# Substitutions in a nanobody against a bacterial PIN domain

A tryptophan lies among leucines, isoleucines and phenylalanines on a largely helical face of a bacterial PIN domain-containing protein, with acidic and basic residues around them. This face is the target of the nanobody followed here. All structures and binding outcomes below are computational estimates, and none has been measured.

Target sequence: MKSKSQRIILDTNLWISFLISKNYAQLDEIIFERKCTLIFSEELLNEFLEVIKRPKLRRFFSQEDTENLIETIEEYAEFIDVSSNVEICRDEKDNFLLSLSKDSNADFLLTGDQDLLVLEKFEKTNILKISQFLATQ

Starting nanobody: QVQLVESGGGLVQPRGSLRLSCAASGFTGSIAYMSWYRQAPGKEREMVSTIRGLFIIKNYSDSVKGRFTISRDNAKNTVYLHMNSLKPEDTAVYYCNADTSTGNPWGQGTQVTVSS

Predicted complex (target, then binder):
Amino acid sequence: MKSKSQRIILDTNLWISFLISKNYAQLDEIIFERKCTLIFSEELLNEFLEVIKRPKLRRFFSQEDTENLIETIEEYAEFIDVSSNVEICRDEKDNFLLSLSKDSNADFLLTGDQDLLVLEKFEKTNILKISQFLATQ
Amino acid sequence: QVQLVESGGGLVQPRGSLRLSCAASGFTGSIAYMSWYRQAPGKEREMVSTIRGLFIIKNYSDSVKGRFTISRDNAKNTVYLHMNSLKPEDTAVYYCNADTSTGNPWGQGTQVTVSS
């Protein structure tokens, strides 16, 4: 075992903001060099795929581009079966991200959601903004 | 050093086609956010098309959508802009730009002139 890859979860909104803008160029490099492992579950990927089908976002995600995106995600991601049922936030989507964090032993949950950020840490997982994460890299 | 070099510009008739190239050196273009911009005389530089490197997400300005296609050849570390159905208002200097972890280089530009 040779990799010391950091295990990171991005929430769906952050994925979209990253993909469609020039922001966070350092993250492409970190993923490409295998310094980070993306953490997904089937549920998180399905949420992402549903969101990019919305009319405002279709201009960025043709069917061919979406298929290529999924292939790239599968190359750089580890998919986790989530069995935990965390219930500490009001929003079920936030609780799911915490359950995924727990079941995946994620090092970081990257988000702009204040309800998650206020926790600062959940079990093993540090919860912070992507800009804060990248500043430490 | 990090460099972008554009090529492929020229004089073309309306409804014609051109392919612009942006060759990258000193960084891996396949993981960069690469953009084409253009600037016509007396106008501000404007975005034409973009491609997110690692995940290959493409975007186009409304004025070129359906006529221009951005693509990338990772083996040559080169991004292309395939321009079809060209119009006189596409006349401009076309610039390539990258956003990378180490910098945001610009190329020197290539002139495209569409005239009858």

Residues are numbered sequentially along each chain, not by an antibody scheme. In the starting model, the nanobody's CDR2 loop covers the hydrophobic patch around target Trp15, while CDR1 and CDR3 lie near target Lys22 and Glu29. Each round alters the best design so far, called the incumbent, and is compared with it.

## Round 1: D99I

Binder Asp99, in CDR3, rests against target Lys22 and becomes isoleucine. The substitution is expected to help binding, and it is carried forward.

Ile99 still touches Lys22. The aspartate had no modelled salt bridge to lose, and a nonpolar group may suit the lysine's hydrocarbon stem better. CDR2 also adjusts, with Leu54 reaching target Thr72 and Arg52 trading backbone hydrogen bonds to target Ser21 and Asn23 for one to Leu19.

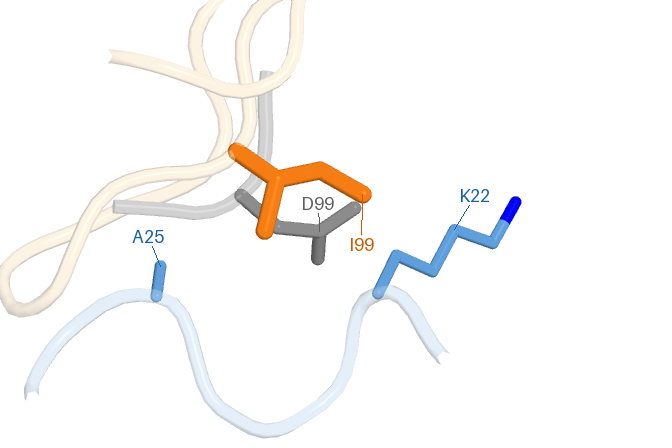
D99I beside target Lys22 and Ala25, with the old side chain gray, the new one orange and target residues blue. Dashes in these pictures mark polar contacts in a single prediction; some don't hold up in repeat predictions, and the text doesn't count them.

## Round 2: R52G

Arg52, in the binder's CDR2, lies against target Phe18 and Leu19, hydrogen-bonds to their backbone and forms a salt bridge with Asp28. Replacing it with glycine is expected to hurt greatly, so the incumbent stays.

No reliable bound arrangement emerges. Removing the side chain presumably costs both the polar links and the packing around them.

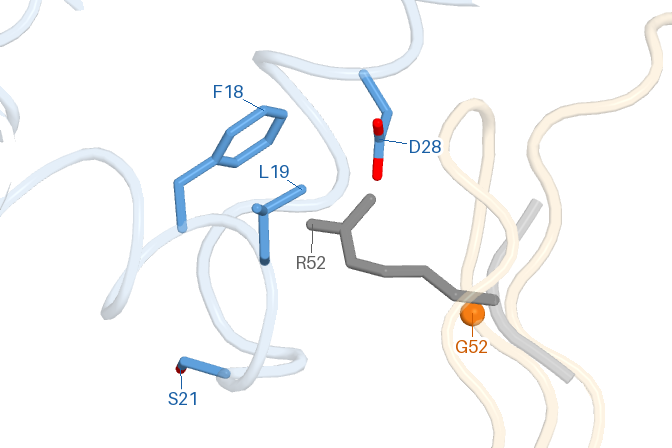
R52G with target Phe18, Leu19, Ser21 and Asp28.

## Round 3: R52K

The same arginine, spanning the target's backbone and Asp28, now becomes lysine. This too is expected to hurt badly and is dropped.

Again the nanobody cannot be placed with confidence. Positive charge alone seems insufficient: arginine's flat guanidinium group donates hydrogen bonds in several directions over a span that lysine's single amino group cannot cover.

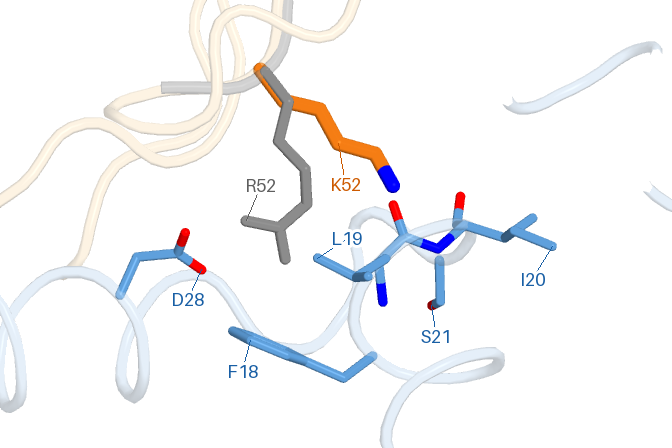
R52K laid onto the earlier design's pose, with target Phe18, Leu19, Ile20, Ser21 and Asp28.

## Round 4: Y33S

Binder Tyr33, in CDR1, leans on target Lys22. With serine in its place, the change is expected to hurt severely, and tyrosine stays.

The model offers no dependable complex to inspect. A plausible inference is that the ring supplies a broad surface for the lysine that serine is too small to provide.

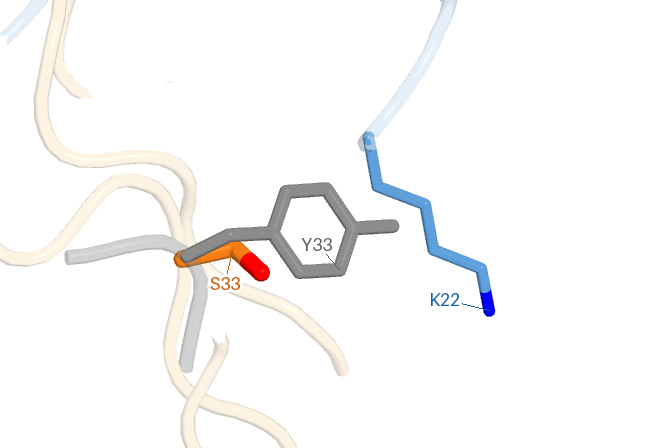
Y33S laid onto the earlier design's pose, with target Lys22.

## Round 5: G53I

Gly53, in the binder's CDR2, has no consistent contact with the target. Isoleucine here is expected to help, and the variant becomes the incumbent.

Ile53 makes no lasting contact either. Nearby, binder Ile56 gains target Asn68, while Phe55 loses target Leu38 and Ser101 loses a backbone hydrogen bond to target Glu29. These shifts do not clearly explain the gain. Replacing a flexible glycine may steady the loop.

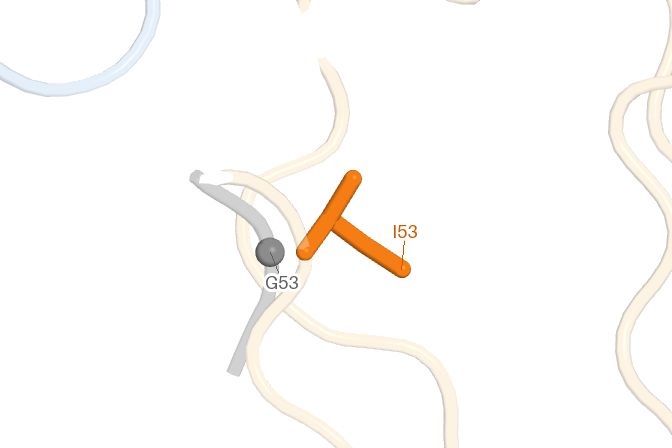
G53I, with no target residue close enough to be drawn.

## Round 6: F27Y

Binder Phe27, in CDR1, touches target Glu29, and tyrosine adds a hydroxyl to its ring. Predicted binding is essentially unchanged, so the incumbent holds.

Tyr27 keeps the contact and hydrogen-bonds to target Glu29 and Glu33. Such bonds may add little when water already satisfies the carboxylates.

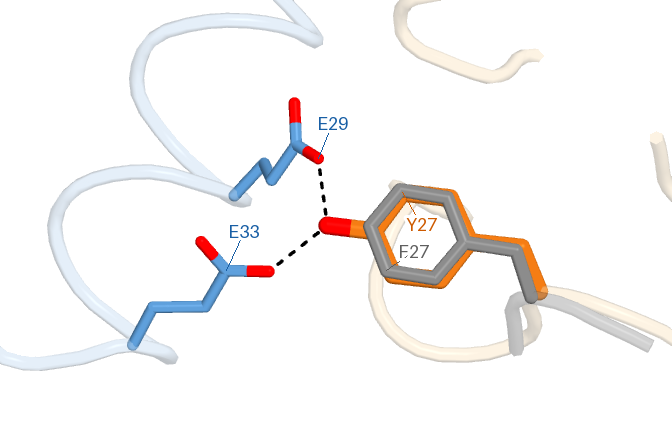
F27Y with target Glu29 and Glu33.

## Round 7: S30R+T100S

Binder Ser30 in CDR1 only grazes target Glu29, and Thr100 in CDR3 just brushes target Ala25. They become arginine and serine. Together the substitutions are expected to hurt, and neither is kept.

Arg30 lies against Glu29 without forming a salt bridge, while binder Phe27 loses its contact there. Ser100 remains marginal. The arginine may merely displace an existing contact, but the two effects cannot be separated.

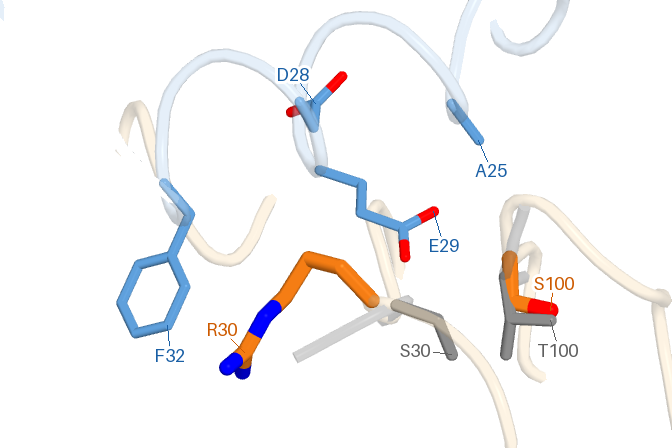
S30R+T100S with target Ala25, Asp28, Glu29 and Phe32.

## Round 8: Y33W+M34I

In the incumbent, binder Tyr33 touches target Lys22 and hydrogen-bonds to the backbone of Leu19 and Ser21, while its CDR1 neighbor Met34 has no regular target contact. They become tryptophan and isoleucine. The pair is expected to help, and both are carried forward.

Trp33 keeps the lysine contact without the hydrogen bonds, and Ile34 stays off the interface. Binder Phe55 regains target Leu38, and binder Lys58 forms a salt bridge with target Glu64. The larger ring may cover Lys22 better, or Ile34 may support the loop from within, so the credit belongs to the pair.

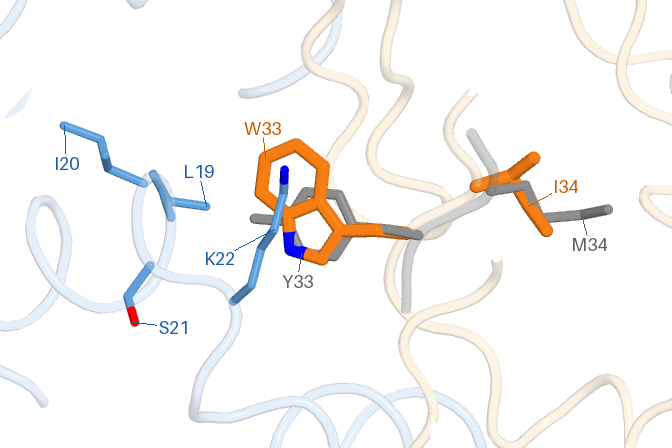
Y33W+M34I with target Leu19, Ile20, Ser21 and Lys22.

## Round 9: F55R

Binder Phe55, in CDR2, nestles among target Trp15, Phe18, Leu19, Ile31, Leu38, Leu69 and Thr72. Exchanging it for arginine is expected to hurt heavily, and the variant is set aside.

No credible pose is found. The likely difficulty is burying a charge in a mostly hydrocarbon pocket while giving up the ring that fills it.

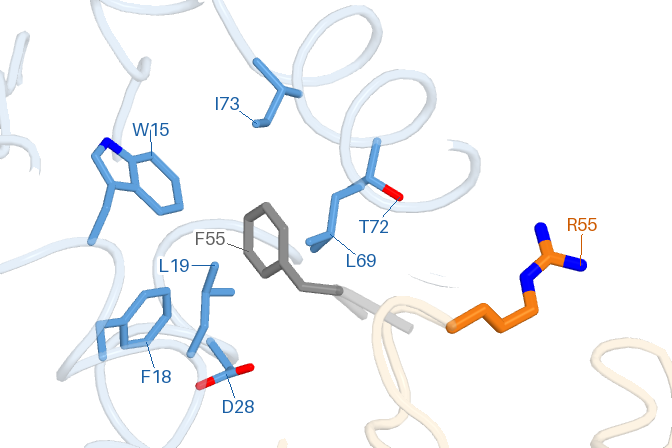
F55R laid onto the earlier design's pose, with target Trp15, Phe18, Leu19, Asp28, Leu69, Thr72 and Ile73.

## Round 10: F55Y

The same phenylalanine in the target's Trp15 pocket becomes tyrosine. Although it adds only a hydroxyl, the substitution is expected to hurt greatly and is discarded.

Tyr55 remains in the pocket but no longer reaches target Ile31 or Leu38, and binder Leu54 loses contacts with target Asp28 and Thr72. New hydrogen bonds elsewhere, to target Ser21 and Asn68, do not compensate. The hydroxyl finds no modelled partner and probably keeps the ring from seating fully.

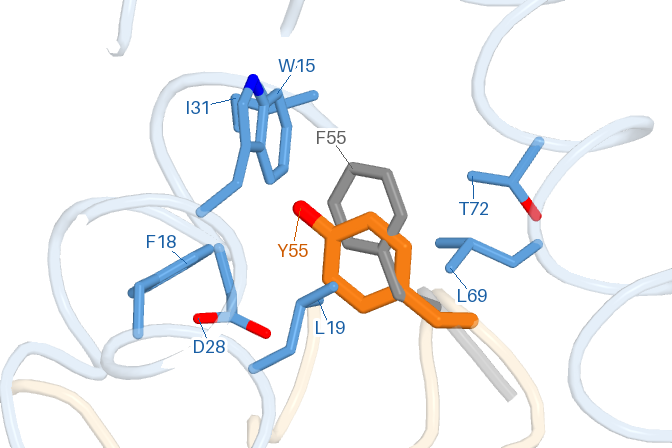
F55Y with target Trp15, Phe18, Leu19, Asp28, Ile31, Leu69 and Thr72.

## Round 11: N59Y

Binder Asn59, in CDR2, makes only glancing contact with target Arg59 and Phe60. Tyrosine is expected neither to help nor to hurt appreciably, so asparagine remains.

Tyr59 rests on Phe60 and hydrogen-bonds to its backbone. The added contacts bring no evident benefit, perhaps because they lie at the edge of the site.

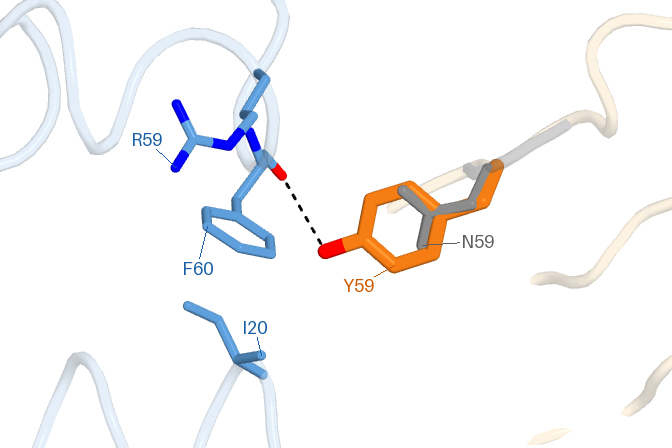
N59Y with target Ile20, Arg59 and Phe60.

## Round 12: I57N

Ile57, in the binder's CDR2, sits against target Leu19, Phe61 and Asp65. Asparagine, similar in size but polar, is expected to hurt and is not adopted.

Asn57 hydrogen-bonds to the backbone of target Phe60 but gives up the isoleucine's packing. The salt bridge from binder Lys58 to target Glu64 also disappears. Nonpolar cover for Leu19 and Phe61 appears to be worth more than the new bond.

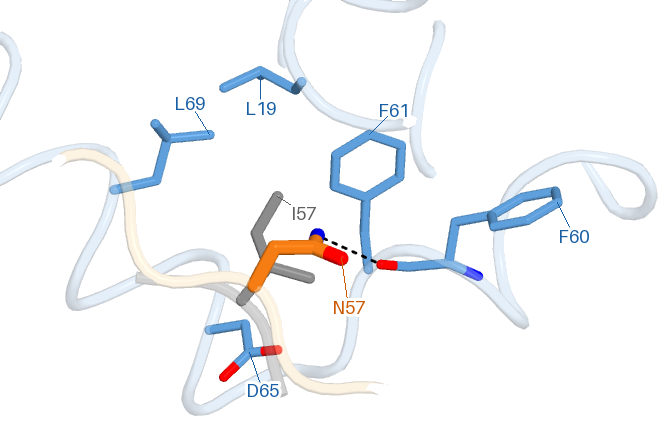
I57N with target Leu19, Phe60, Phe61, Asp65 and Leu69.

## Round 13: F55V+S101A

Binder Phe55, which fills the target's Trp15 pocket, becomes valine. Binder Ser101 in CDR3, which touches target Gln26 and hydrogen-bonds to Glu29, becomes alanine. The combination is expected to hurt sharply, leaving the incumbent in place.

Val55 reaches only target Leu19, Leu69 and Thr72. Ala101 touches Gln26 and Glu29 but lacks the hydrogen bond. An underfilled pocket would fit the earlier results at position 55, though the lost serine may contribute.

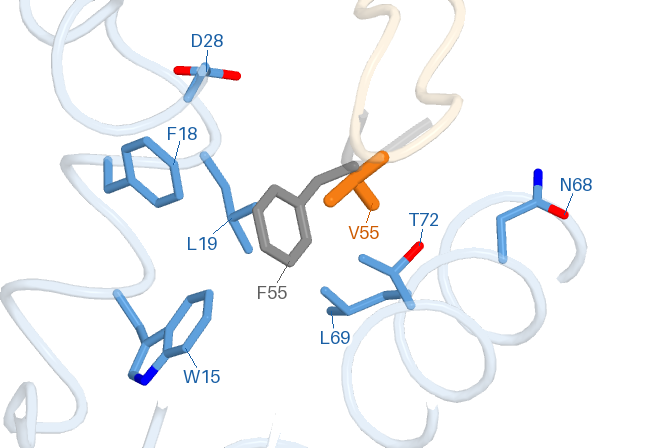
F55V with target Trp15, Phe18, Leu19, Asp28, Asn68, Leu69 and Thr72.

## Round 14: R52Q

Binder Arg52, still linking target Asp28 to the backbone of Phe18 and Leu19, becomes glutamine. The substitution is expected to hurt, and arginine is retained.

Gln52 hydrogen-bonds to Asp28, but the salt bridge and backbone bonds are gone, and binder Leu54 loses contact with target Asp28 and Phe32. Glutamine preserves a pose where glycine and lysine did not, albeit in a later incumbent. All three results suggest that the site needs arginine's combination of reach, charge and hydrogen bonding.

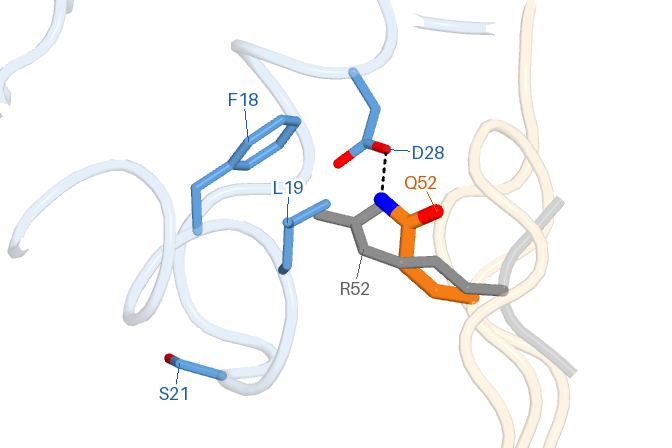
R52Q with target Phe18, Leu19, Ser21 and Asp28.

## Round 15: S30I

Binder Ser30, at the fringe of target Glu29, becomes isoleucine. Little difference in binding is expected, and the incumbent stands.

Ile30 touches target Asp28, Glu29 and Phe32. As with Arg30, binder Phe27 loses Glu29, and here Leu54 also loses its backbone hydrogen bond to target Thr72 and Phe55 its contact with Leu38. Bulk at position 30 seems to trade contacts without a net gain.

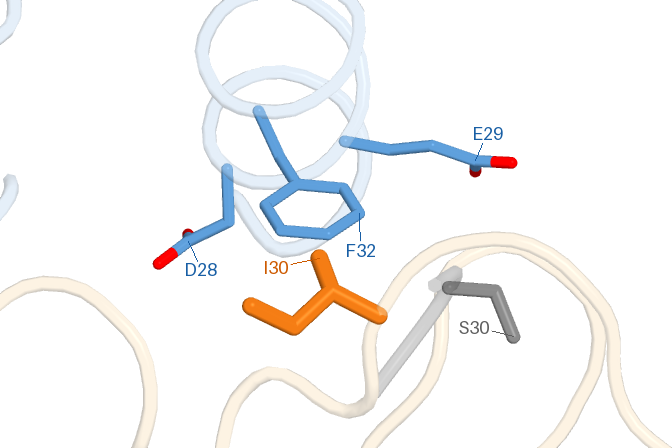
S30I with target Asp28, Glu29 and Phe32.

## Round 16: W33F+F55M

Binder Trp33, against target Lys22, becomes phenylalanine, and binder Phe55, in the Trp15 pocket, becomes methionine. These substitutions are expected to hurt and are not kept.

Phe33 touches target Ser21 and Lys22. Met55 keeps much of the pocket but misses target Phe18 and Leu38, while binder Leu54 loses its backbone bond to Thr72. A flexible hydrophobic chain may be an incomplete stand-in for the ring, although the smaller residue at position 33 could share responsibility.

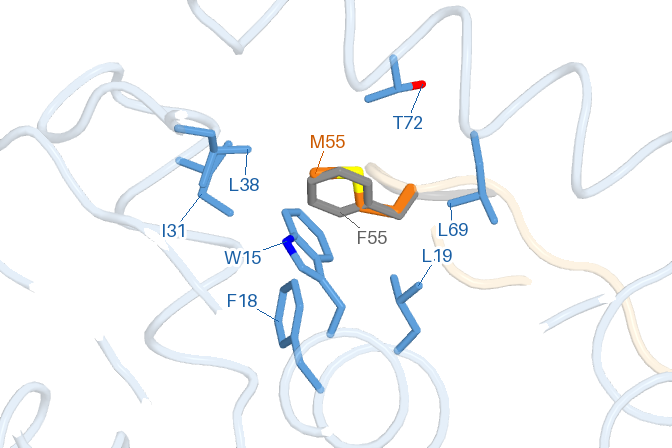
F55M with target Trp15, Phe18, Leu19, Ile31, Leu38, Leu69 and Thr72.

## The final design: Y33W+M34I+G53I+D99I

The best design is the incumbent from round 8. It is predicted to bind far better than the starting nanobody, and its interface is modelled with confidence.

Final nanobody: QVQLVESGGGLVQPRGSLRLSCAASGFTGSIAWISWYRQAPGKEREMVSTIRILFIIKNYSDSVKGRFTISRDNAKNTVYLHMNSLKPEDTAVYYCNAITSTGNPWGQGTQVTVSS

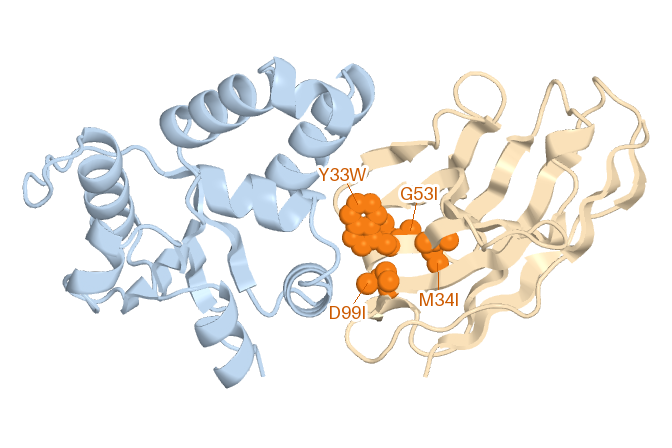
The whole final complex, with the target pale blue, the binder pale orange and side chains that differ from the start as orange spheres.

## What this target wants from a binder

The predictions favor an interface carried by CDR2. Binder Phe55 fills the pocket around target Trp15, where a large, wholly nonpolar ring does best. Binder Arg52 ties the backbone of target Phe18 and Leu19 to Asp28, and none of its replacements matches it. Binder position 57 prefers a hydrophobic side chain against target Leu19 and Phe61. Binder Leu54 lies along target Ile31, Phe32 and Tyr76, and binder Lys58 pairs with target Glu64, though neither was varied.

Around target Lys22, the models favor a large aromatic residue at binder position 33, best as tryptophan accompanied by Ile34, and isoleucine over aspartate at 99. They also favor isoleucine over glycine at 53, apparently through an indirect effect.

The predictions argue against charge, a hydroxyl or a small side chain at binder position 55, against replacing Arg52, and against serine at 33 or asparagine at 57. Extra contacts from binder positions 27, 30 and 59 bring no expected gain, so preserving the fit of the core takes priority.